Biochemist: How does a small protein grip a surface that mixes greasy side chains with polar backbone groups, which give up water only at a cost? The target is 2-deoxy-D-gluconate 3-dehydrogenase from Pseudomonadota, possibly just one domain of it, and the binder has 86 residues.

Target sequence: MILNSFKLDGKVAIVTGCDIGLGQGMALGLANAGCDIVAVNITEPVETKQKIEKLGRRFLDIRANLMRQKEIAGIIEQTVAAFGQIEILVNNTGITVNKSIIIIAND

Starting binder: SDDEDEIVYIEFFKGGETYIIQADMKDLKKAKKSLIKQLKKVVKQFAPDLSEEELLEEILEEAGEDNLEEVIALLIIKMIKIILIN

Predicted starting complex, target first:
């Protein structure tokens, strides 16, 4: 397959709203490509966690209400604390993240 | 209270540059068409030796043509992979 040569090994992706549906599909696809996943949801992403961990990738479950701007900084802080880097942000729930915070830990 | 709140943004970084993919998910059929157009531009710019037609066929086979959410997810993920690796 042409696309099997494209790997994202070692990259870290934050995916919001990935407990079901489109967000779940993107989280799984990024994990299949080699990403460790930081999942941000109001509800526990039980199925998504199980599937990503079966792929052998790290999964960080952050429970946050993204309509509350104050919780966004906590997402970044927890991700950096756990992984030291962020390369991809999938904003499936419409959160706003300060770009200066996103551009971190990418040596 | 705006219907436009269903816009998905994917931000990612390569070589000090920021890349953004966005799609309005209010109408999944329209989102698919828009993302196919974006994918063609991404292939032309970043991986012009790839066949756009073969790539799209692979996406549709993998997702199942009728599974709009899976097709959309794969379109986005393939663009991310192409941009970040090339």
């Amino acid at each position: 397959m042409i696309l099997n040569s494209f790997k994202l090994d070692g990259k870290v992706a934050i995916v919001t709203g990935c407990d079901i549906g489109l967000g779940q599909g993107m989280a799984l696809g990024l994990a299949n490509a080699g990403c460790d996943i930081v999942a941000v949801n109001i509800t526990e992403p039980v199925e998504t966690k199980q599937k990503i961990e079966k792929l052998g990738r790290r999964f960080l479950d952050i429970r946050a209400n993204l309509m509350r701007q104050k919780e966004i900084a906590g997402i970044i802080e927890q991700t950096v604390a756990a992984f030291g880097q962020i390369e991809i942000l999938v904003n499936n729930t419409g959160i706003t993240v300060n770009k200066s915070i996103i551009i971190i830990a990418n040596d | 209270s705006d219907d436009e709140d269903e816009i998905v943004y994917i931000e990612f970084f390569k070589g000090g540059e920021t890349y953004i993919i966005q799609a309005d998910m209010k109408d999944l059929k329209k989102a698919k068409k828009s993302l196919i157009k974006q994918l063609k531009k991404v292939v032309k710019q970043f991986a012009p030796d790839l066949s756009e037609e073969e790539l799209l066929e692979e996406i549709l086979e993998e997702a199942g043509e009728d599974n709009l959410e899976e097709v959309i997810a794969l379109l986005i993920i393939k663009m991310i992979k192409i941009i970040l690796i090339n």

Structural biologist: Generally, by burying nonpolar surface while replacing the hydrogen bonds that water supplies. Every structure and outcome here is a computational prediction about the interface, not a measurement.

Biochemist: With the starting binder as the running best, what does E58F/I80V do?

Structural biologist: Binder E58, in helix 2, rests against target M1, and I80, in helix 3, against target L30. The pair is disfavored by the calculation. No reliable placement of the binder emerges, so contacts cannot explain the result or single out either substitution.

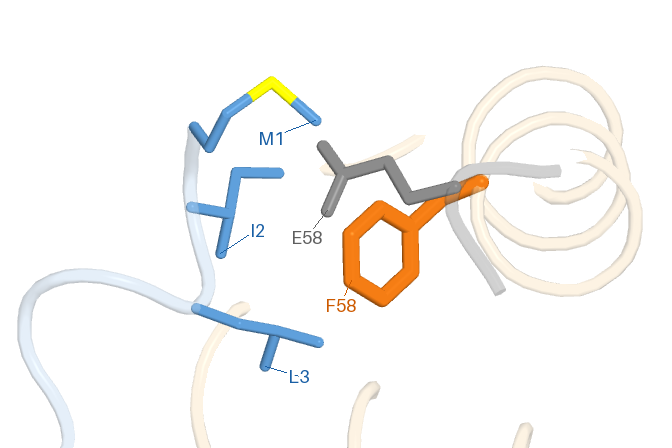
E58F overlaid on the earlier pose near target M1, I2 and L3, with the old side chain gray, the new one orange and target residues blue. The close-ups each come from a single predicted structure, whose polar contacts are dashed; the text goes by what most predictions agree on, which may be fewer bonds.

Biochemist: What about E58D/A73L?

Structural biologist: E58 touches target M1, while A73, in helix 3, only grazes target L22, G25 and M26. The calculation is indifferent, so the start stays. L73 settles against target G25 and M26, but the shorter D58 has no lasting partner. A gain and a loss may cancel.

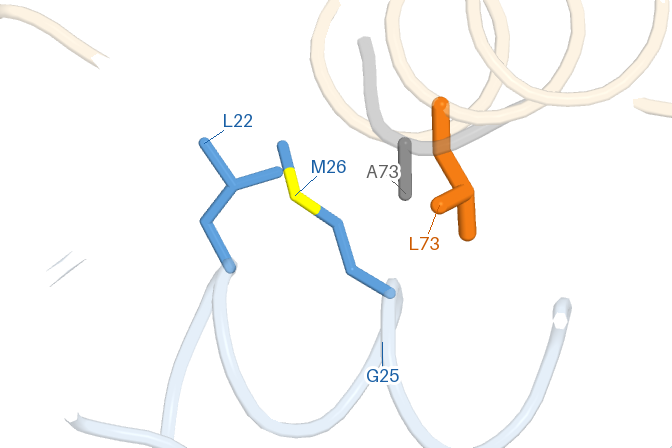
A73L beside target L22, G25 and M26.

Biochemist: And E11I, in strand 1?

Structural biologist: E11 forms a backbone hydrogen bond with target L89 and touches target I102. The calculation disfavors isoleucine and yields no trustworthy complex. Isoleucine has the same backbone groups, so the glutamate side chain probably matters, though no contacts show how.

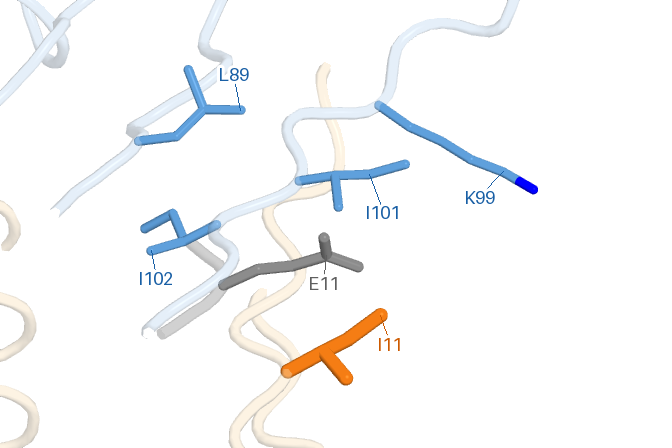
E11I with target L89, K99, I101 and I102.

Biochemist: What happens with I85A?

Structural biologist: I85, at the end of helix 3, lies against target F6 and K7. Alanine is strongly favored by the calculation, and this variant becomes the running best. A85 still touches target F6, binder A47 joins it there, and E58 gains a hydrogen bond to the backbone of target I2. Less bulk may let the target's N-terminal segment seat better.

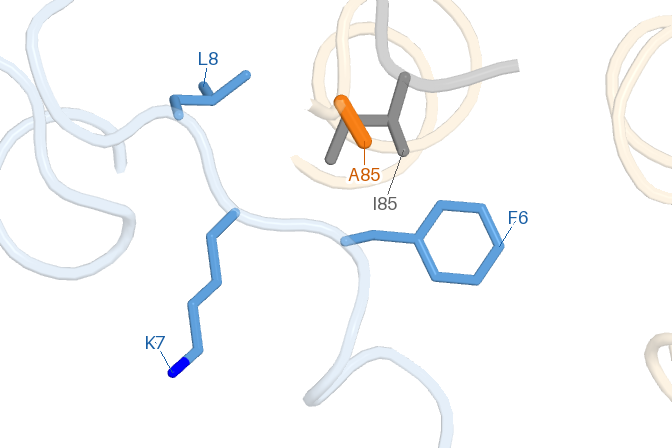
I85A near target F6, K7 and L8.

Biochemist: Building on that, how does F13P/A73E fare?

Structural biologist: F13, in strand 1, pairs its backbone with target E87 and touches target I102; A73 skims target L22, G25 and M26. The calculation strongly disfavors this variant. The binder shifts, with E73 against those three residues and P13 scarcely reaching the target. Proline lacks the amide hydrogen used in strand pairing, and glutamate brings charge to a nonpolar patch, so either could be responsible.

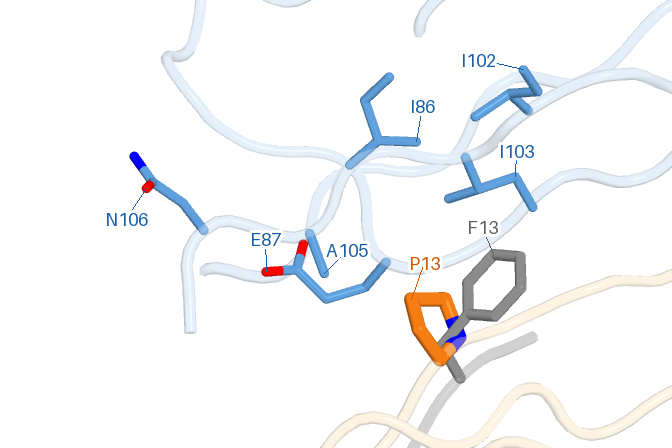
F13P with target I86, E87, I102 and I103.

Biochemist: And M25L/N86Q?

Structural biologist: Both are binder loop positions: M25 touches target L22, and N86 has no regular partner. The calculation sees little difference, and neither is kept. L25 preserves the contact and Q86 remains free, as one might expect of conservative substitutions.

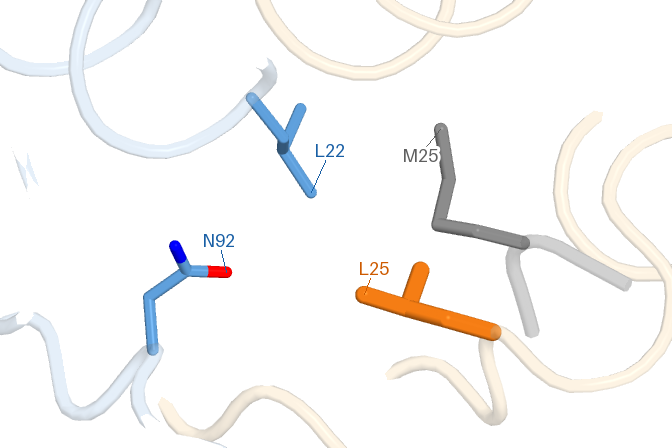
M25L beside target L22 and N92.

Biochemist: What of I82L/A85S, in helix 3?

Structural biologist: I82 meets target L3 and F6, and A85 also meets F6. The variant is neither favored nor disfavored, so the running best stands. L82 keeps both partners, and S85 touches target F6 and K7. Small size may count for more than polarity at position 85.

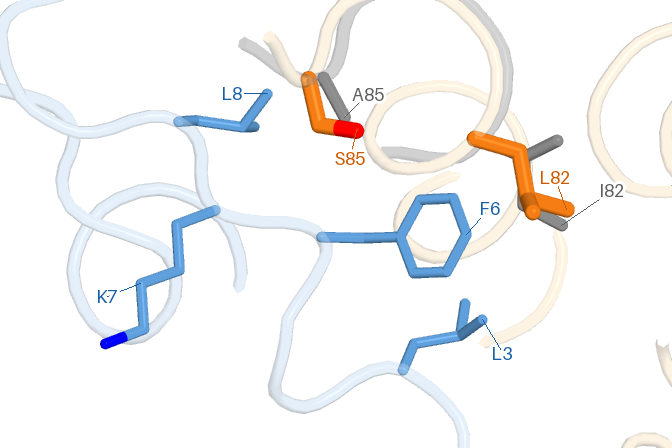
A85S and I82L with target L3, F6, K7 and L8.

Biochemist: How about E58Y?

Structural biologist: E58 now lies against target M1 and I2, hydrogen bonding to the I2 backbone. Tyrosine is disfavored by the calculation. It touches target L3 instead, while binder L50 and L55 lose contacts nearby. The ring probably cannot replace a carboxylate as a partner for that backbone.

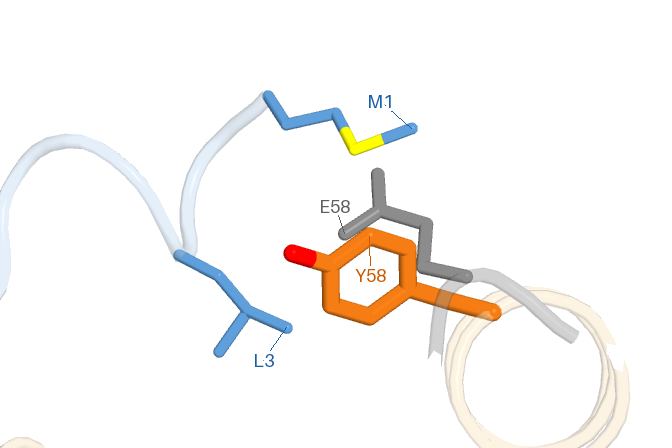
E58Y near target M1 and L3, with the old binder overlaid on the new pose.

Biochemist: What does M25R/E70N give?

Structural biologist: M25 leans on target L22, while E70, in helix 3, makes no consistent contact. The calculation puts this level with the running best, which stays. R25 hydrogen bonds to the backbone of target N92 and touches T93, but binder A47 and L50 leave target F6, perhaps offsetting the gain.

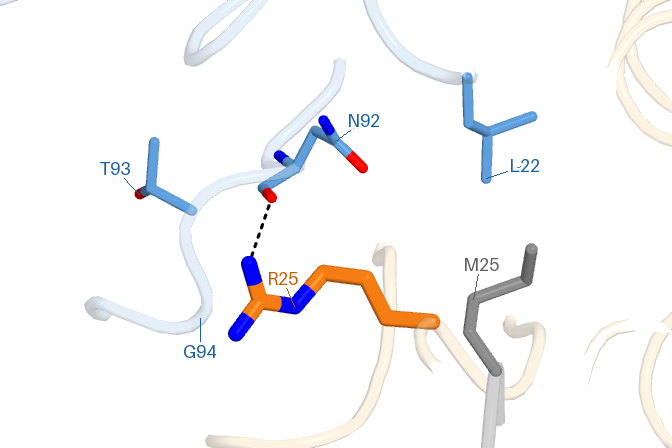
M25R with target L22, N92, T93 and G94.

Biochemist: And Y9T/K78M?

Structural biologist: Y9, in strand 1, pairs its backbone with target N91, and K78, in helix 3, touches target L3. The calculation favors the pair, which joins I85A in the running best. Both contacts persist, E58 adds a hydrogen bond to the backbone of target L3, and binder E62 also reaches L3. Threonine suits strands and methionine suits a leucine neighbor, so either might help.

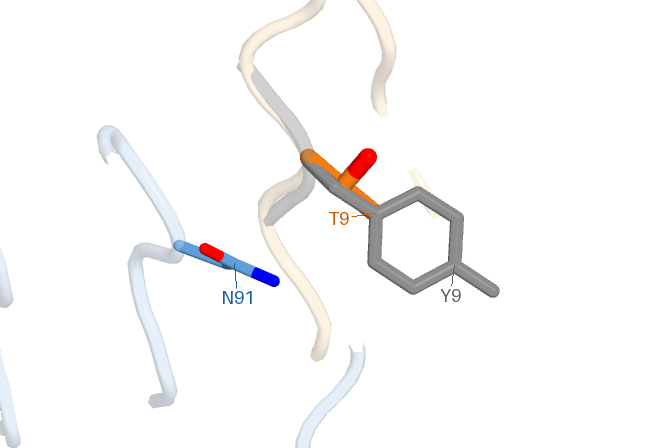
Y9T beside target N91.

Biochemist: From there, what about I10W/F13I?

Structural biologist: In strand 1, I10 sits against target V90, and F13 pairs with target E87 while touching I102. This variant is heavily disfavored by the calculation. W10 reaches target M26 as well as V90, but binder V8 and M25 lose target L22. I13 keeps the backbone bond and loses target I102. Crowding at 10 or the missing ring at 13 could explain it.

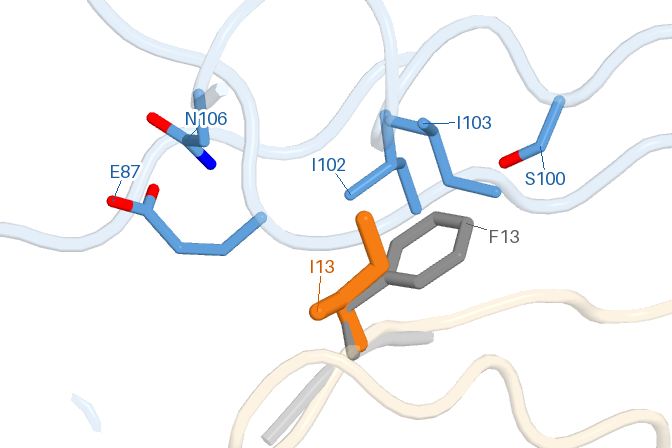
F13I with target E87, I102, I103 and N106.

Biochemist: How does E58Y behave in this newer background?

Structural biologist: Here E58 touches target M1, I2 and L3, hydrogen bonding to the backbone of the latter two. Again the calculation disfavors tyrosine. It retains only a contact with target L3, which supports the idea that those hydrogen bonds matter.

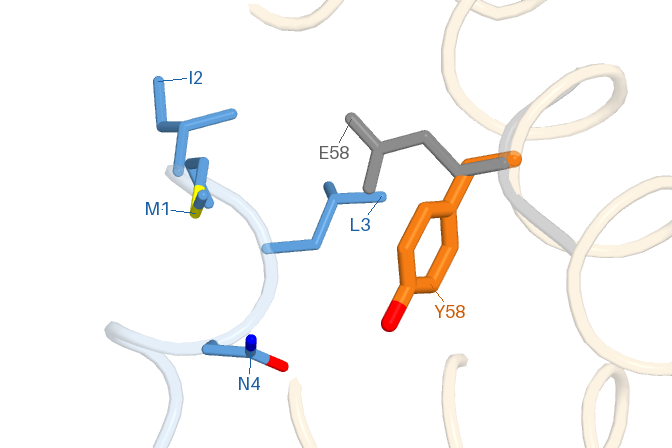
E58Y beside target M1, I2, L3 and N4.

Biochemist: What about I80F/L84Q, in helix 3?

Structural biologist: I80 nestles against target L30 and I88, and L84 against target L8, K11 and I88. The calculation disfavors this by a wide margin. F80 loses target L30, and Q84 loses target I88. This largely aliphatic patch may resist a rigid ring, a polar amide, or both.

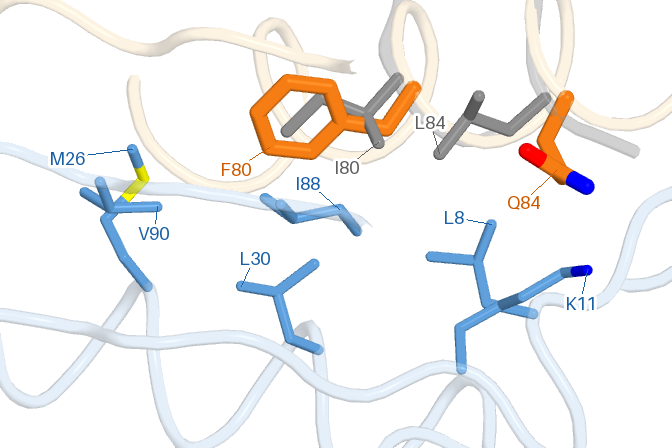
I80F and L84Q with target L8, K11, L30 and I88.

Biochemist: And E69M/L84V?

Structural biologist: E69, also in helix 3, brushes target G21 and L22, while L84 has the partners just described. The result is disfavored by the calculation. M69 engages target L22 and V84 keeps leucine's partners, although binder V8 loses target N92. The contacts offer no clear explanation.

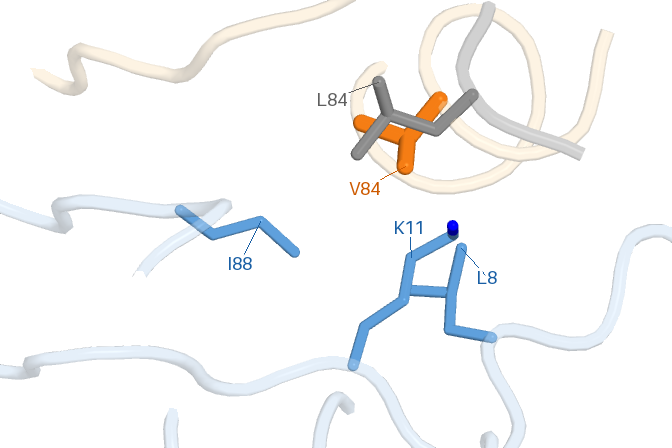
L84V near target L8, K11 and I88.

Biochemist: What comes of V8L/F12I, in strand 1?

Structural biologist: V8 touches target L22 and N92, and F12 touches target I88. Favored by the calculation, this becomes the running best. Binder L8 meets target M26 and N92, I12 only grazes target E87, and E11 gains contact with target L89. Longer reach at 8 or less bulk at 12 may help the strand settle, but their effects are not separated.

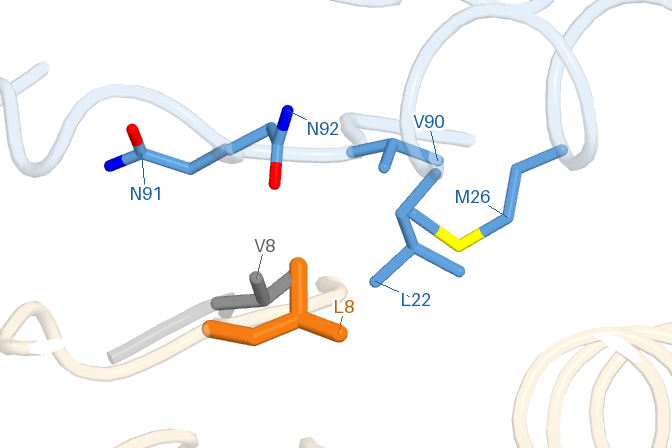
V8L with target L22, M26, V90 and N92.

Biochemist: How about E6D/F13W?

Structural biologist: Binder E6 is in a loop with no stable partner, and F13 contacts target E87 and I102. The calculation has no real preference, so neither is carried forward. D6 stays free, and W13 keeps those contacts and the backbone bond, although E11 loses its salt bridge to target K99. Another aromatic ring seems acceptable at 13.

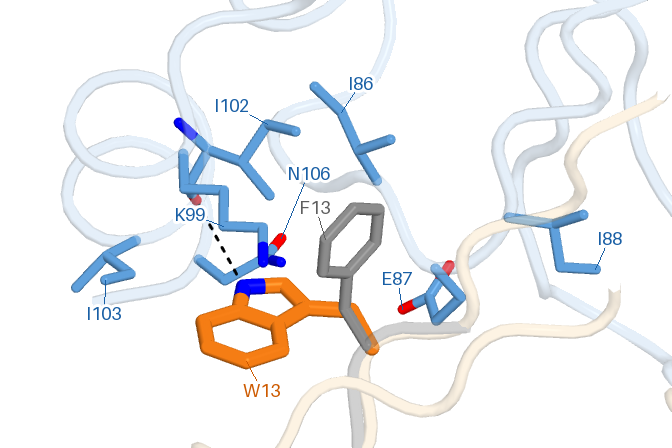
F13W with target E87, K99, I102 and I103.

Biochemist: And I12R?

Structural biologist: I12 makes only glancing contact with target E87. Arginine is strongly disfavored by the calculation. It finds no steady partner, and the binder shifts: T9 loses its pairing with target N91, while binder Y19 and I21 pair with target I103 and I101. A nonpolar residue at 12 may help position the strand despite touching little of the target.

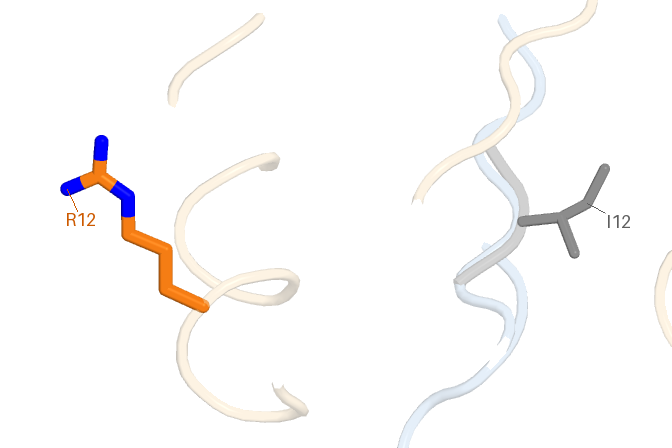
I12R with the old binder overlaid on the new pose and no target residue close enough to draw.

Biochemist: What does L55D do?

Structural biologist: L55, in helix 2, rests against target I2. The calculation disfavors aspartate. D55 still touches I2, but binder E58 loses its contacts with target M1 and I2, including the I2 hydrogen bond. A second carboxylate one turn away may repel E58, and it makes a poor neighbor for isoleucine.

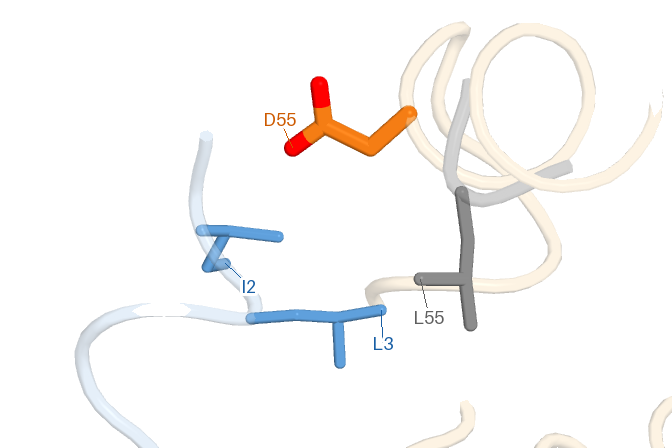
L55D beside target I2 and L3.

Biochemist: And E69Q/I77L, in helix 3?

Structural biologist: E69 hardly reaches target L22, and I77 lies over target G29. By the calculation this is about even, and the running best stays. Q69 engages target L22, and L77 adds target L30, so extra contacts alone do not ensure stronger predicted binding.

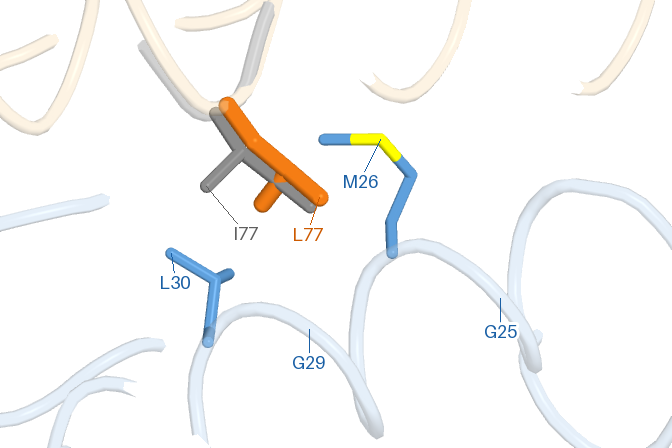
I77L with target G25, M26, G29 and L30.

Biochemist: Which design ranks highest overall?

Structural biologist: The one carrying V8L/Y9T/F12I/K78M/I85A. The calculation strongly favors it over the start, and its interface is predicted with confidence.

Its sequence: SDDEDEILTIEIFKGGETYIIQADMKDLKKAKKSLIKQLKKVVKQFAPDLSEEELLEEILEEAGEDNLEEVIALLIIMMIKIILAN

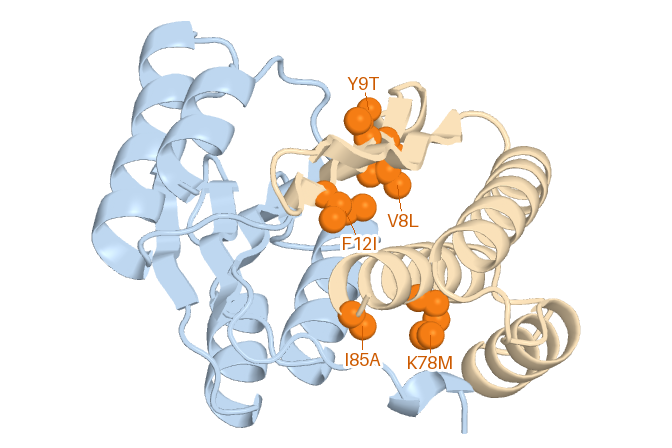
The whole final complex, with the target pale blue, the binder pale orange and side chains that differ from the start as orange spheres.

Biochemist: So what does this target want from a binder?

Structural biologist: The predictions favor a strand whose positions 9, 11 and 13 pair with the backbone of target N91, L89 and E87. Its preferred form has aliphatic side chains at 8 and 10, threonine at 9, glutamate at 11 near target K99, a nonpolar residue at 12 and an aromatic ring at 13.

At the target's N-terminus, they favor binder L55 against target I2, and E58 hydrogen bonding to the backbone. Helix 3 supplies nonpolar side chains at 76, 77, 78, 80 and 84, a lysine at 81 that bonds to the backbone of target L3 and F6, and a small residue at 85 beside that F6.

Single substitutions argue against isoleucine at 11 or 85, arginine at 12, aspartate at 55 and tyrosine at 58. Tryptophan at 10, proline or isoleucine at 13, and replacing I80 or L84 also look unfavorable, though that evidence comes only from paired substitutions.